Mutations in a nanobody directed at a Bradyrhizobium TonB family protein

The surface covered by the nanobody consisted of several beta strands and a neighbouring helix of the target, a TonB family protein from Bradyrhizobium. The binder's CDR2 lay against the strands, and its CDR3 reached both strands and helix. All structures and outcomes described here were computed, and none was measured in an experiment.

Target sequence: MSSFQGQMRRAVESALIYPASARATGQHGRARVTFDYLDGRVSGISLSQSSGSSVLDQAALATIRSAHYPPPPPEMSHRTLHLSIFVEFKGGT

Starting nanobody: EVQLVESGGGLVEAGGSLRLSCVASGLTFSDYDMAWFRQVPGQEREFVSHISSFGSVTYYADSVKGRFTISRDNAKNAMYLQMNELKPDDTAVYYCAALDPDKLFVDDPESMKFWGQGTQVTVSS

Residues are numbered sequentially along each chain, not by an antibody scheme. Every mutation was in the binder, and each variant was built from and compared with the current lead, initially the starting nanobody.

Leu104Met, in CDR3, was predicted to bind better. Leucine had packed against target Phe4, Gln5 and Met8 on the helix and Leu83 on a strand. Methionine kept Gln5, Met8 and a backbone hydrogen bond with Ser84, and traded Phe4 and Leu83 for Ile85. Its longer, flexible chain may fit better between helix and strand. This variant became the current lead.

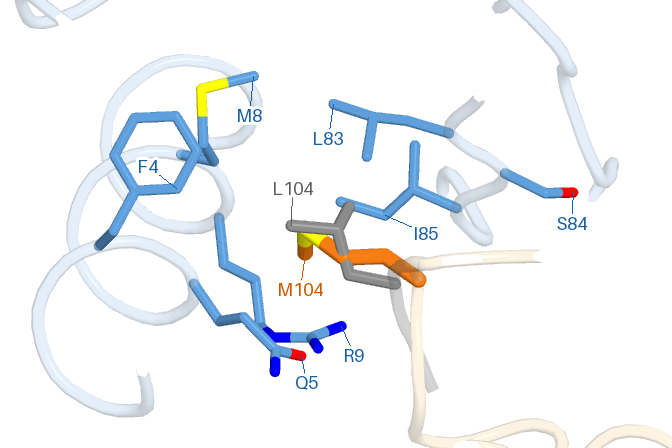
Leu104Met near target Gln5, Met8 and Ile85, with the old side chain in gray, the new one in orange and target residues in blue. Throughout, dashed lines are the polar contacts of just the one model drawn; the discussion ignores those that don't recur across predictions.

Tyr59Asn, in CDR2, yielded a binder expected to grip the target less firmly. Tyrosine had packed on target Thr34 and His82 and hydrogen-bonded to Asp36. Asparagine touched only His82, and a new hydrogen bond there apparently did not make up for the missing ring.

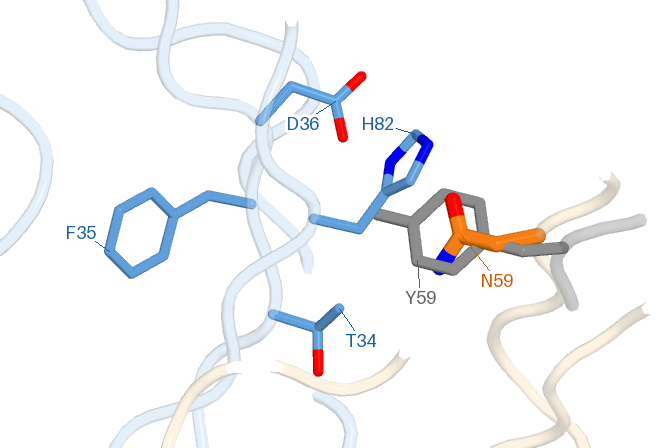
Tyr59Asn with target Thr34, Asp36 and His82.

With Val106His, in CDR3, the modelled interaction was severely undermined. Histidine retained valine's backbone hydrogen bond with target His82 and its packing on His82, Leu83 and Ser84, while adding contact with Thr34 and hydrogen bonds to Leu83 and Ser84. These gains do not explain the result, although burying a larger, polar ring may have been costly.

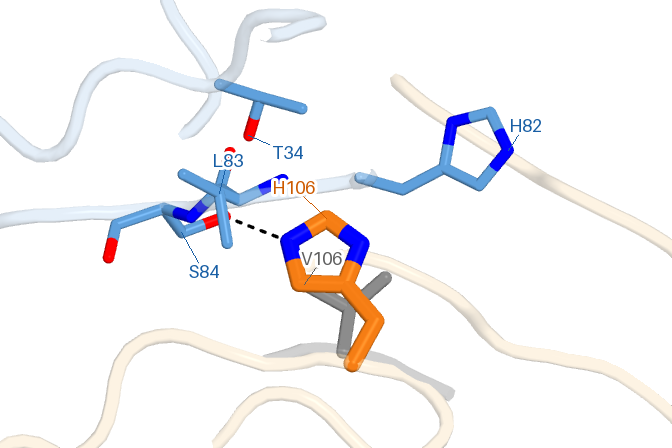
Val106His with target Thr34, His82, Leu83 and Ser84.

The predicted effect of Met104Thr was much weaker binding. Threonine hydrogen-bonded to target Gln5 and Arg9 and touched Leu83 and Ile85, but no longer reached Met8. Polar bonds seemed a poor substitute for hydrophobic packing against the helix.

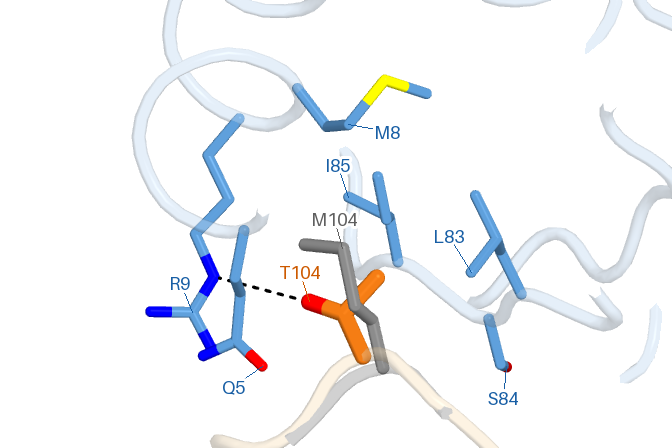
Met104Thr with target Gln5, Met8, Arg9 and Ile85.

Given Leu99Met, in CDR3, the nanobody was predicted to bind better. Both side chains only grazed target Arg32, so the contacts offer no explanation. The mutation joined Met104 in the current lead.

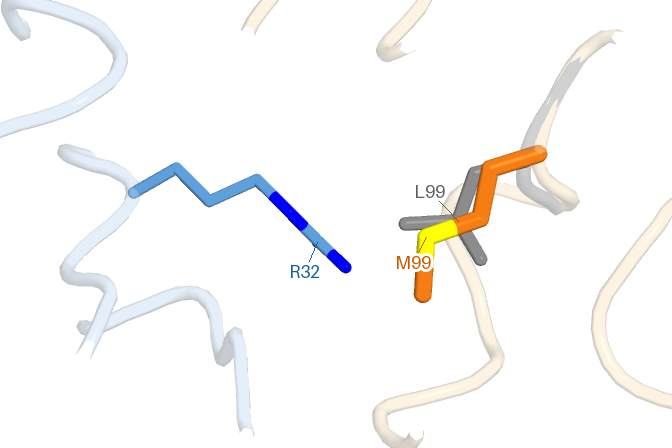
Leu99Met beside target Arg32.

For Ser53Thr + Val57Thr + Lys103Gly, the prediction was worse binding. In CDR2, Thr53 moved its hydrogen bond from target Gln49 to the Ser48 backbone, and Thr57 exchanged packing on Thr34 for a hydrogen bond to Ser46. In CDR3, Gly103 kept a backbone bond to target Arg32. The salt bridge from binder Asp33 to target Arg32 disappeared, as did the bond from binder Tyr59 to target Asp36. These losses may have mattered, but no single mutation could be blamed.

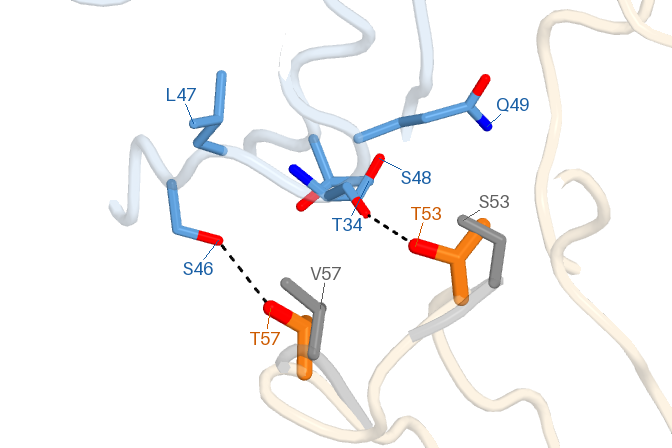
Val57Thr and Ser53Thr with target Thr34, Ser46, Ser48 and Gln49.

Phe105Gln, in CDR3, produced a binder with a looser predicted grip. The phenyl ring had packed against target Met1, Phe4, Gln5, Met76 and Leu83, whereas glutamine kept only Leu83. This largely hydrophobic patch probably needs a broad nonpolar partner.

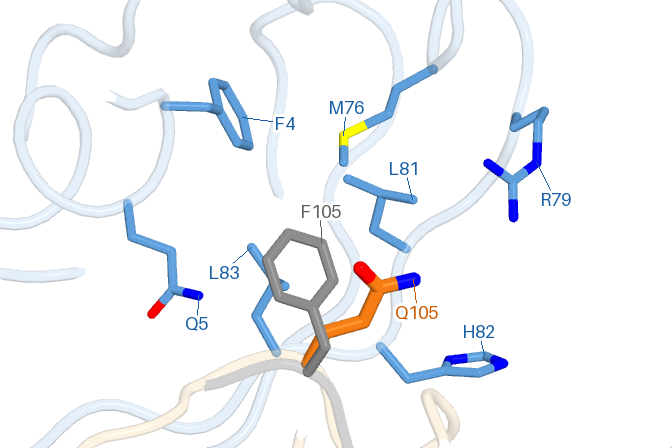
Phe105Gln with target Phe4, Gln5, Met76 and Leu83.

Ser53Thr alone left the computed interaction essentially undisturbed. The hydroxyl-bearing residue bonded to the target Ser48 backbone instead of Gln49, apparently an even exchange. The current lead kept serine.

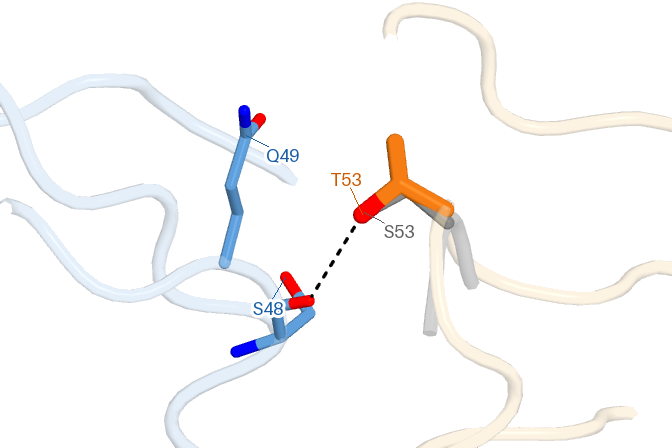
Ser53Thr with target Ser48 and Gln49.

After Phe54Ser, in CDR2, binding was expected to be neither stronger nor weaker. Phenylalanine had made only glancing contact with target Ser48, so there was probably little to lose. Serine's new hydrogen bond to the Ser48 backbone brought no evident benefit, and the mutation was not retained.

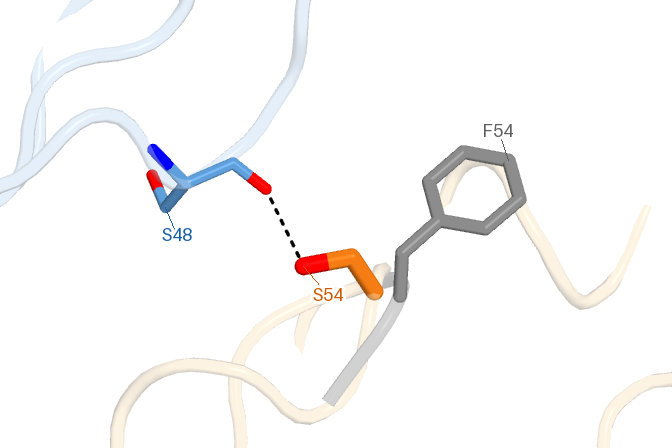
Phe54Ser beside target Ser48.

With Tyr59Ser + Lys103Gln + Met104Trp, the nanobody was predicted to bind far worse. Ser59 lost target Thr34 and Asp36, and Gln103 lost the backbone bond to Arg32. Trp104 kept methionine's contacts, which in the current lead included target Arg9, and added Val12 and Leu83. The extra packing did not rescue the combination, but tryptophan's own effect could not be separated.

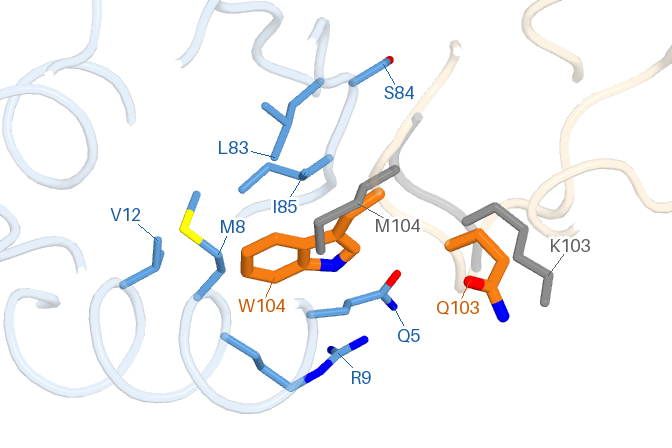
Met104Trp and Lys103Gln with target Gln5, Met8, Arg9, Val12 and Ile85.

The computed verdict on Met104Ser was much worse binding. Like threonine, serine hydrogen-bonded to target Gln5 and Arg9, but it gave up packing on Ile85 as well as Met8. The backbone bond with Ser84 survived, suggesting that it was not enough without a substantial nonpolar side chain.

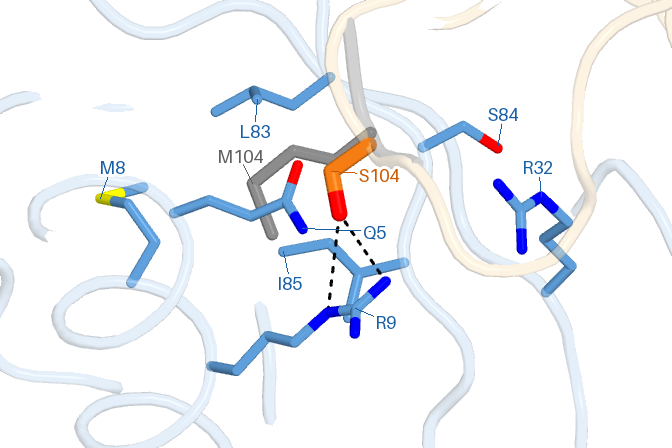
Met104Ser with target Gln5, Met8, Arg9 and Ile85.

Tyr59Gly gave a binder expected to hold the target far less firmly. Tyrosine's contacts with target Thr34, Asp36 and His82 all vanished, and glycine made no stable contact of its own. Removing the side chain probably left this part of the strands uncovered, and may also have loosened the binder's backbone.

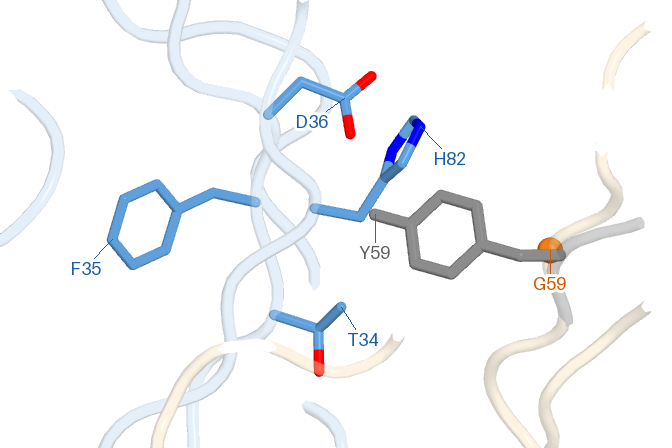
Tyr59Gly with target Thr34, Asp36 and His82.

Tyr59Asn, now made in the lead carrying Met99, again undermined the modelled interaction. Asparagine bonded to and packed on target His82 but missed Thr34 and Asp36, and the salt bridge from binder Asp33 to target Arg32 was also lost. The preference for tyrosine thus held in both backgrounds.

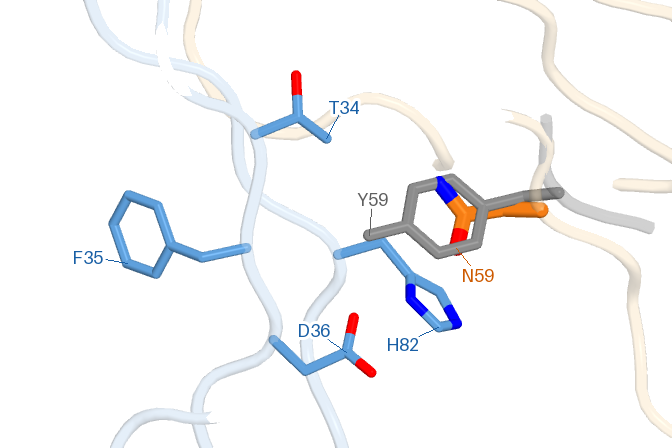
Tyr59Asn with target Thr34, Asp36 and His82.

Val106Ile was predicted to have little effect on binding. Isoleucine preserved the backbone bond with target His82 and packing on His82 and Ser84, though not Leu83. Binder Tyr59 lost target Thr34 and Asp36 and bonded to His82 instead, suggesting that those particular contacts were dispensable while its ring remained. A slightly larger branched, nonpolar residue seemed tolerable at 106, but valine stayed.

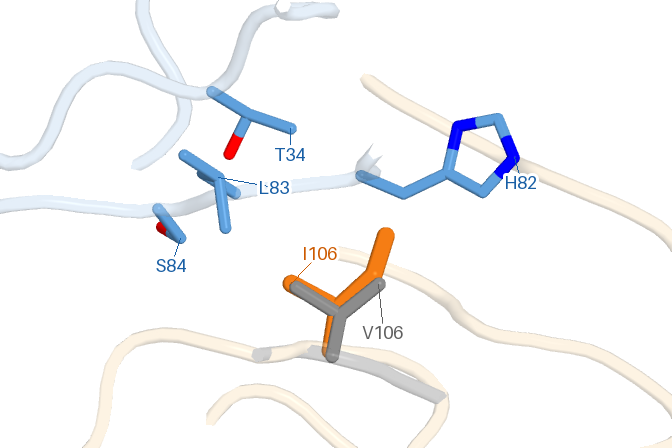
Val106Ile with target His82, Leu83 and Ser84.

Given the reversion Met104Leu, the nanobody was expected to bind worse. Leucine packed on target Gln5, Met8, Leu83 and Ile85 and gained a backbone bond to Gln5, but lacked methionine's packing on Arg9. The result agreed with the earlier comparison and suggested that shape mattered as well as hydrophobicity.

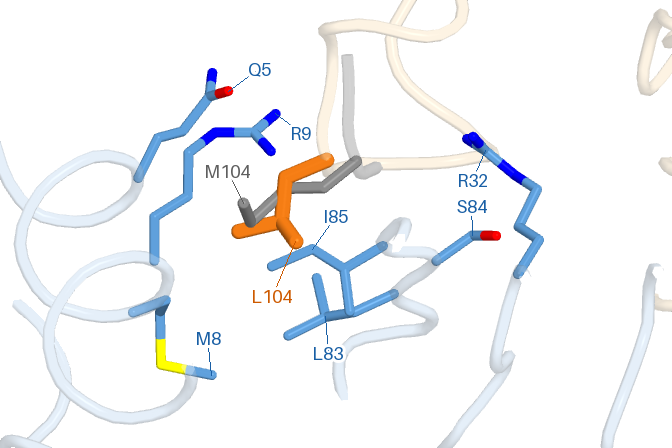
Met104Leu with target Gln5, Met8, Arg9, Leu83 and Ile85.

For Asp102Tyr, in CDR3, the prediction was worse binding. Both residues hydrogen-bonded to target Arg9 through the backbone, and binder Phe105 lost contact with target Met1. The contacts explain little, though removing a negative charge near an arginine may have been unfavorable.

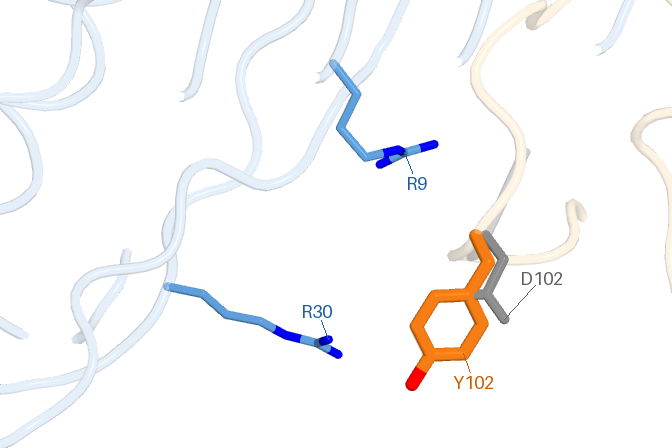
Asp102Tyr with target Arg9 and Arg30.

Ser56Lys + Tyr59Asn + Asp102Tyr yielded a much weaker predicted grip. Lys56, in CDR2, lost serine's hydrogen bond to the target Leu47 backbone. Asn59 again touched only target His82, and Tyr102 kept the backbone bond to Arg9. The latter two mutations had each been unfavorable alone, so their costs may have accumulated, leaving lysine's share unknown.

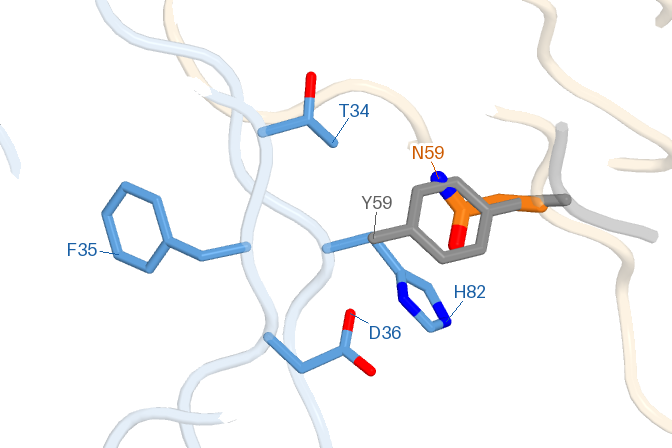
Tyr59Asn with target Thr34, Asp36 and His82.

With Ser52Ala + Phe105Lys + Asp107Asn, the computed interaction was greatly weakened. Ala52, in CDR2, still packed on target Ser48, and Asn107, in CDR3, remained only marginally in contact with His82. Lys105, like glutamine before it, kept only Leu83 from the ring's patch. That loss was the most plausible cause, although this variant did not isolate it.

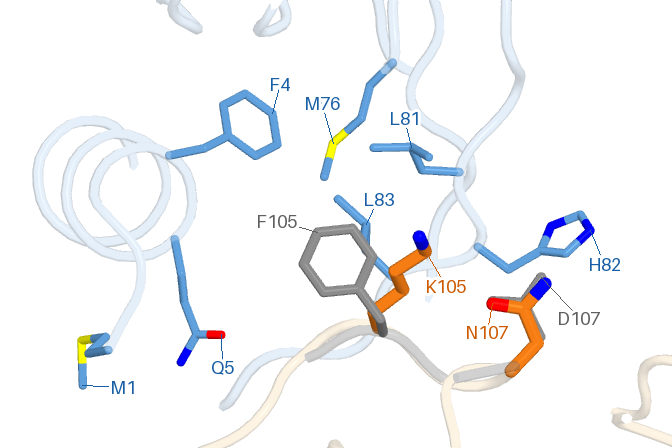
Phe105Lys and Asp107Asn with target Met1, Phe4, Met76, His82 and Leu83.

The predicted effect of Ser53Thr + Lys103Gly + Asp107Glu was stronger binding. Thr53 packed on target Gln49 instead of hydrogen-bonding to it, Gly103 gave up the backbone bond to Arg32, and Glu107, like aspartate, only brushed His82. Elsewhere, binder Asp33, Phe54 and Met99 gained packing on target Arg32, Gln49 and Ser84, respectively, while binder Ser52, Ser56 and Tyr59 lost contacts. The loops may have settled differently, but the gain could not be assigned to one mutation. The earlier, unfavorable combination with Thr53 and Gly103 had carried Thr57 and lacked Glu107, so either difference could matter. This variant became the current lead.

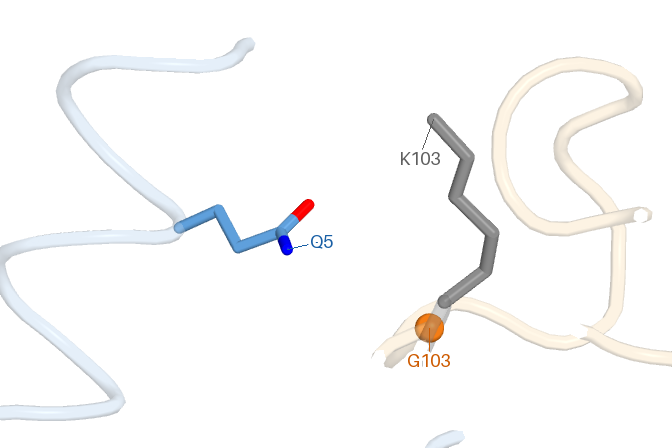
Lys103Gly near target Gln5.

The best design overall therefore carried Ser53Thr + Leu99Met + Lys103Gly + Leu104Met + Asp107Glu. It was predicted to bind far better than the starting nanobody, with a confidently modelled interface.

Final nanobody: EVQLVESGGGLVEAGGSLRLSCVASGLTFSDYDMAWFRQVPGQEREFVSHISTFGSVTYYADSVKGRFTISRDNAKNAMYLQMNELKPDDTAVYYCAAMDPDGMFVEDPESMKFWGQGTQVTVSS

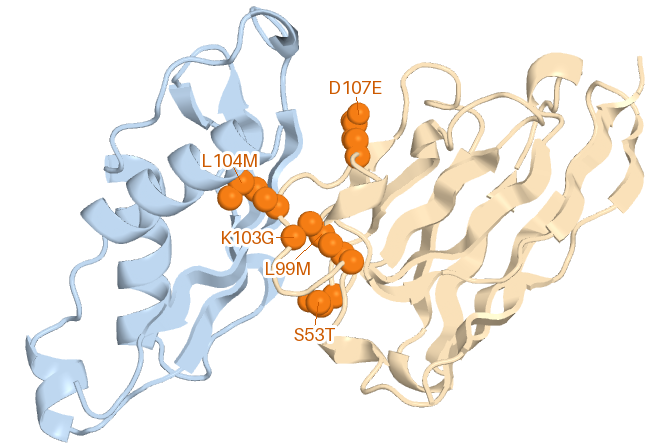
The whole final complex, with the target in pale blue, the binder in pale orange and the side chains that differ from the start as orange spheres.

Overall, the predictions favored an interface carried by binder positions 104 to 106, whose backbone paired with target Ser84 and His82. Position 104 favored a long, flexible, nonpolar side chain against target Met8 and Ile85, with methionine ahead of leucine and far ahead of serine or threonine. Position 105 favored phenylalanine over the patch around target Phe4 and Leu83, and 106 a compact aliphatic residue, valine or isoleucine. In CDR2, tyrosine was preferred at 59, against target His82.

Around this core, the predictions supported keeping binder Asp102 near target Arg9 and using methionine at 99. Binder Asp33 in CDR1, salt-bridged to target Arg32, and Val57, packed on target Thr34, persisted in the best design, though neither was tested alone. Positions 53 and 54 tolerated the substitutions tried, while Gly103 and Glu107 were supported only in combination. The changes to avoid were small or polar replacements at 59, 104 and 105, and histidine at 106. Added hydrogen bonds repeatedly failed to compensate in the models for lost hydrophobic or aromatic packing.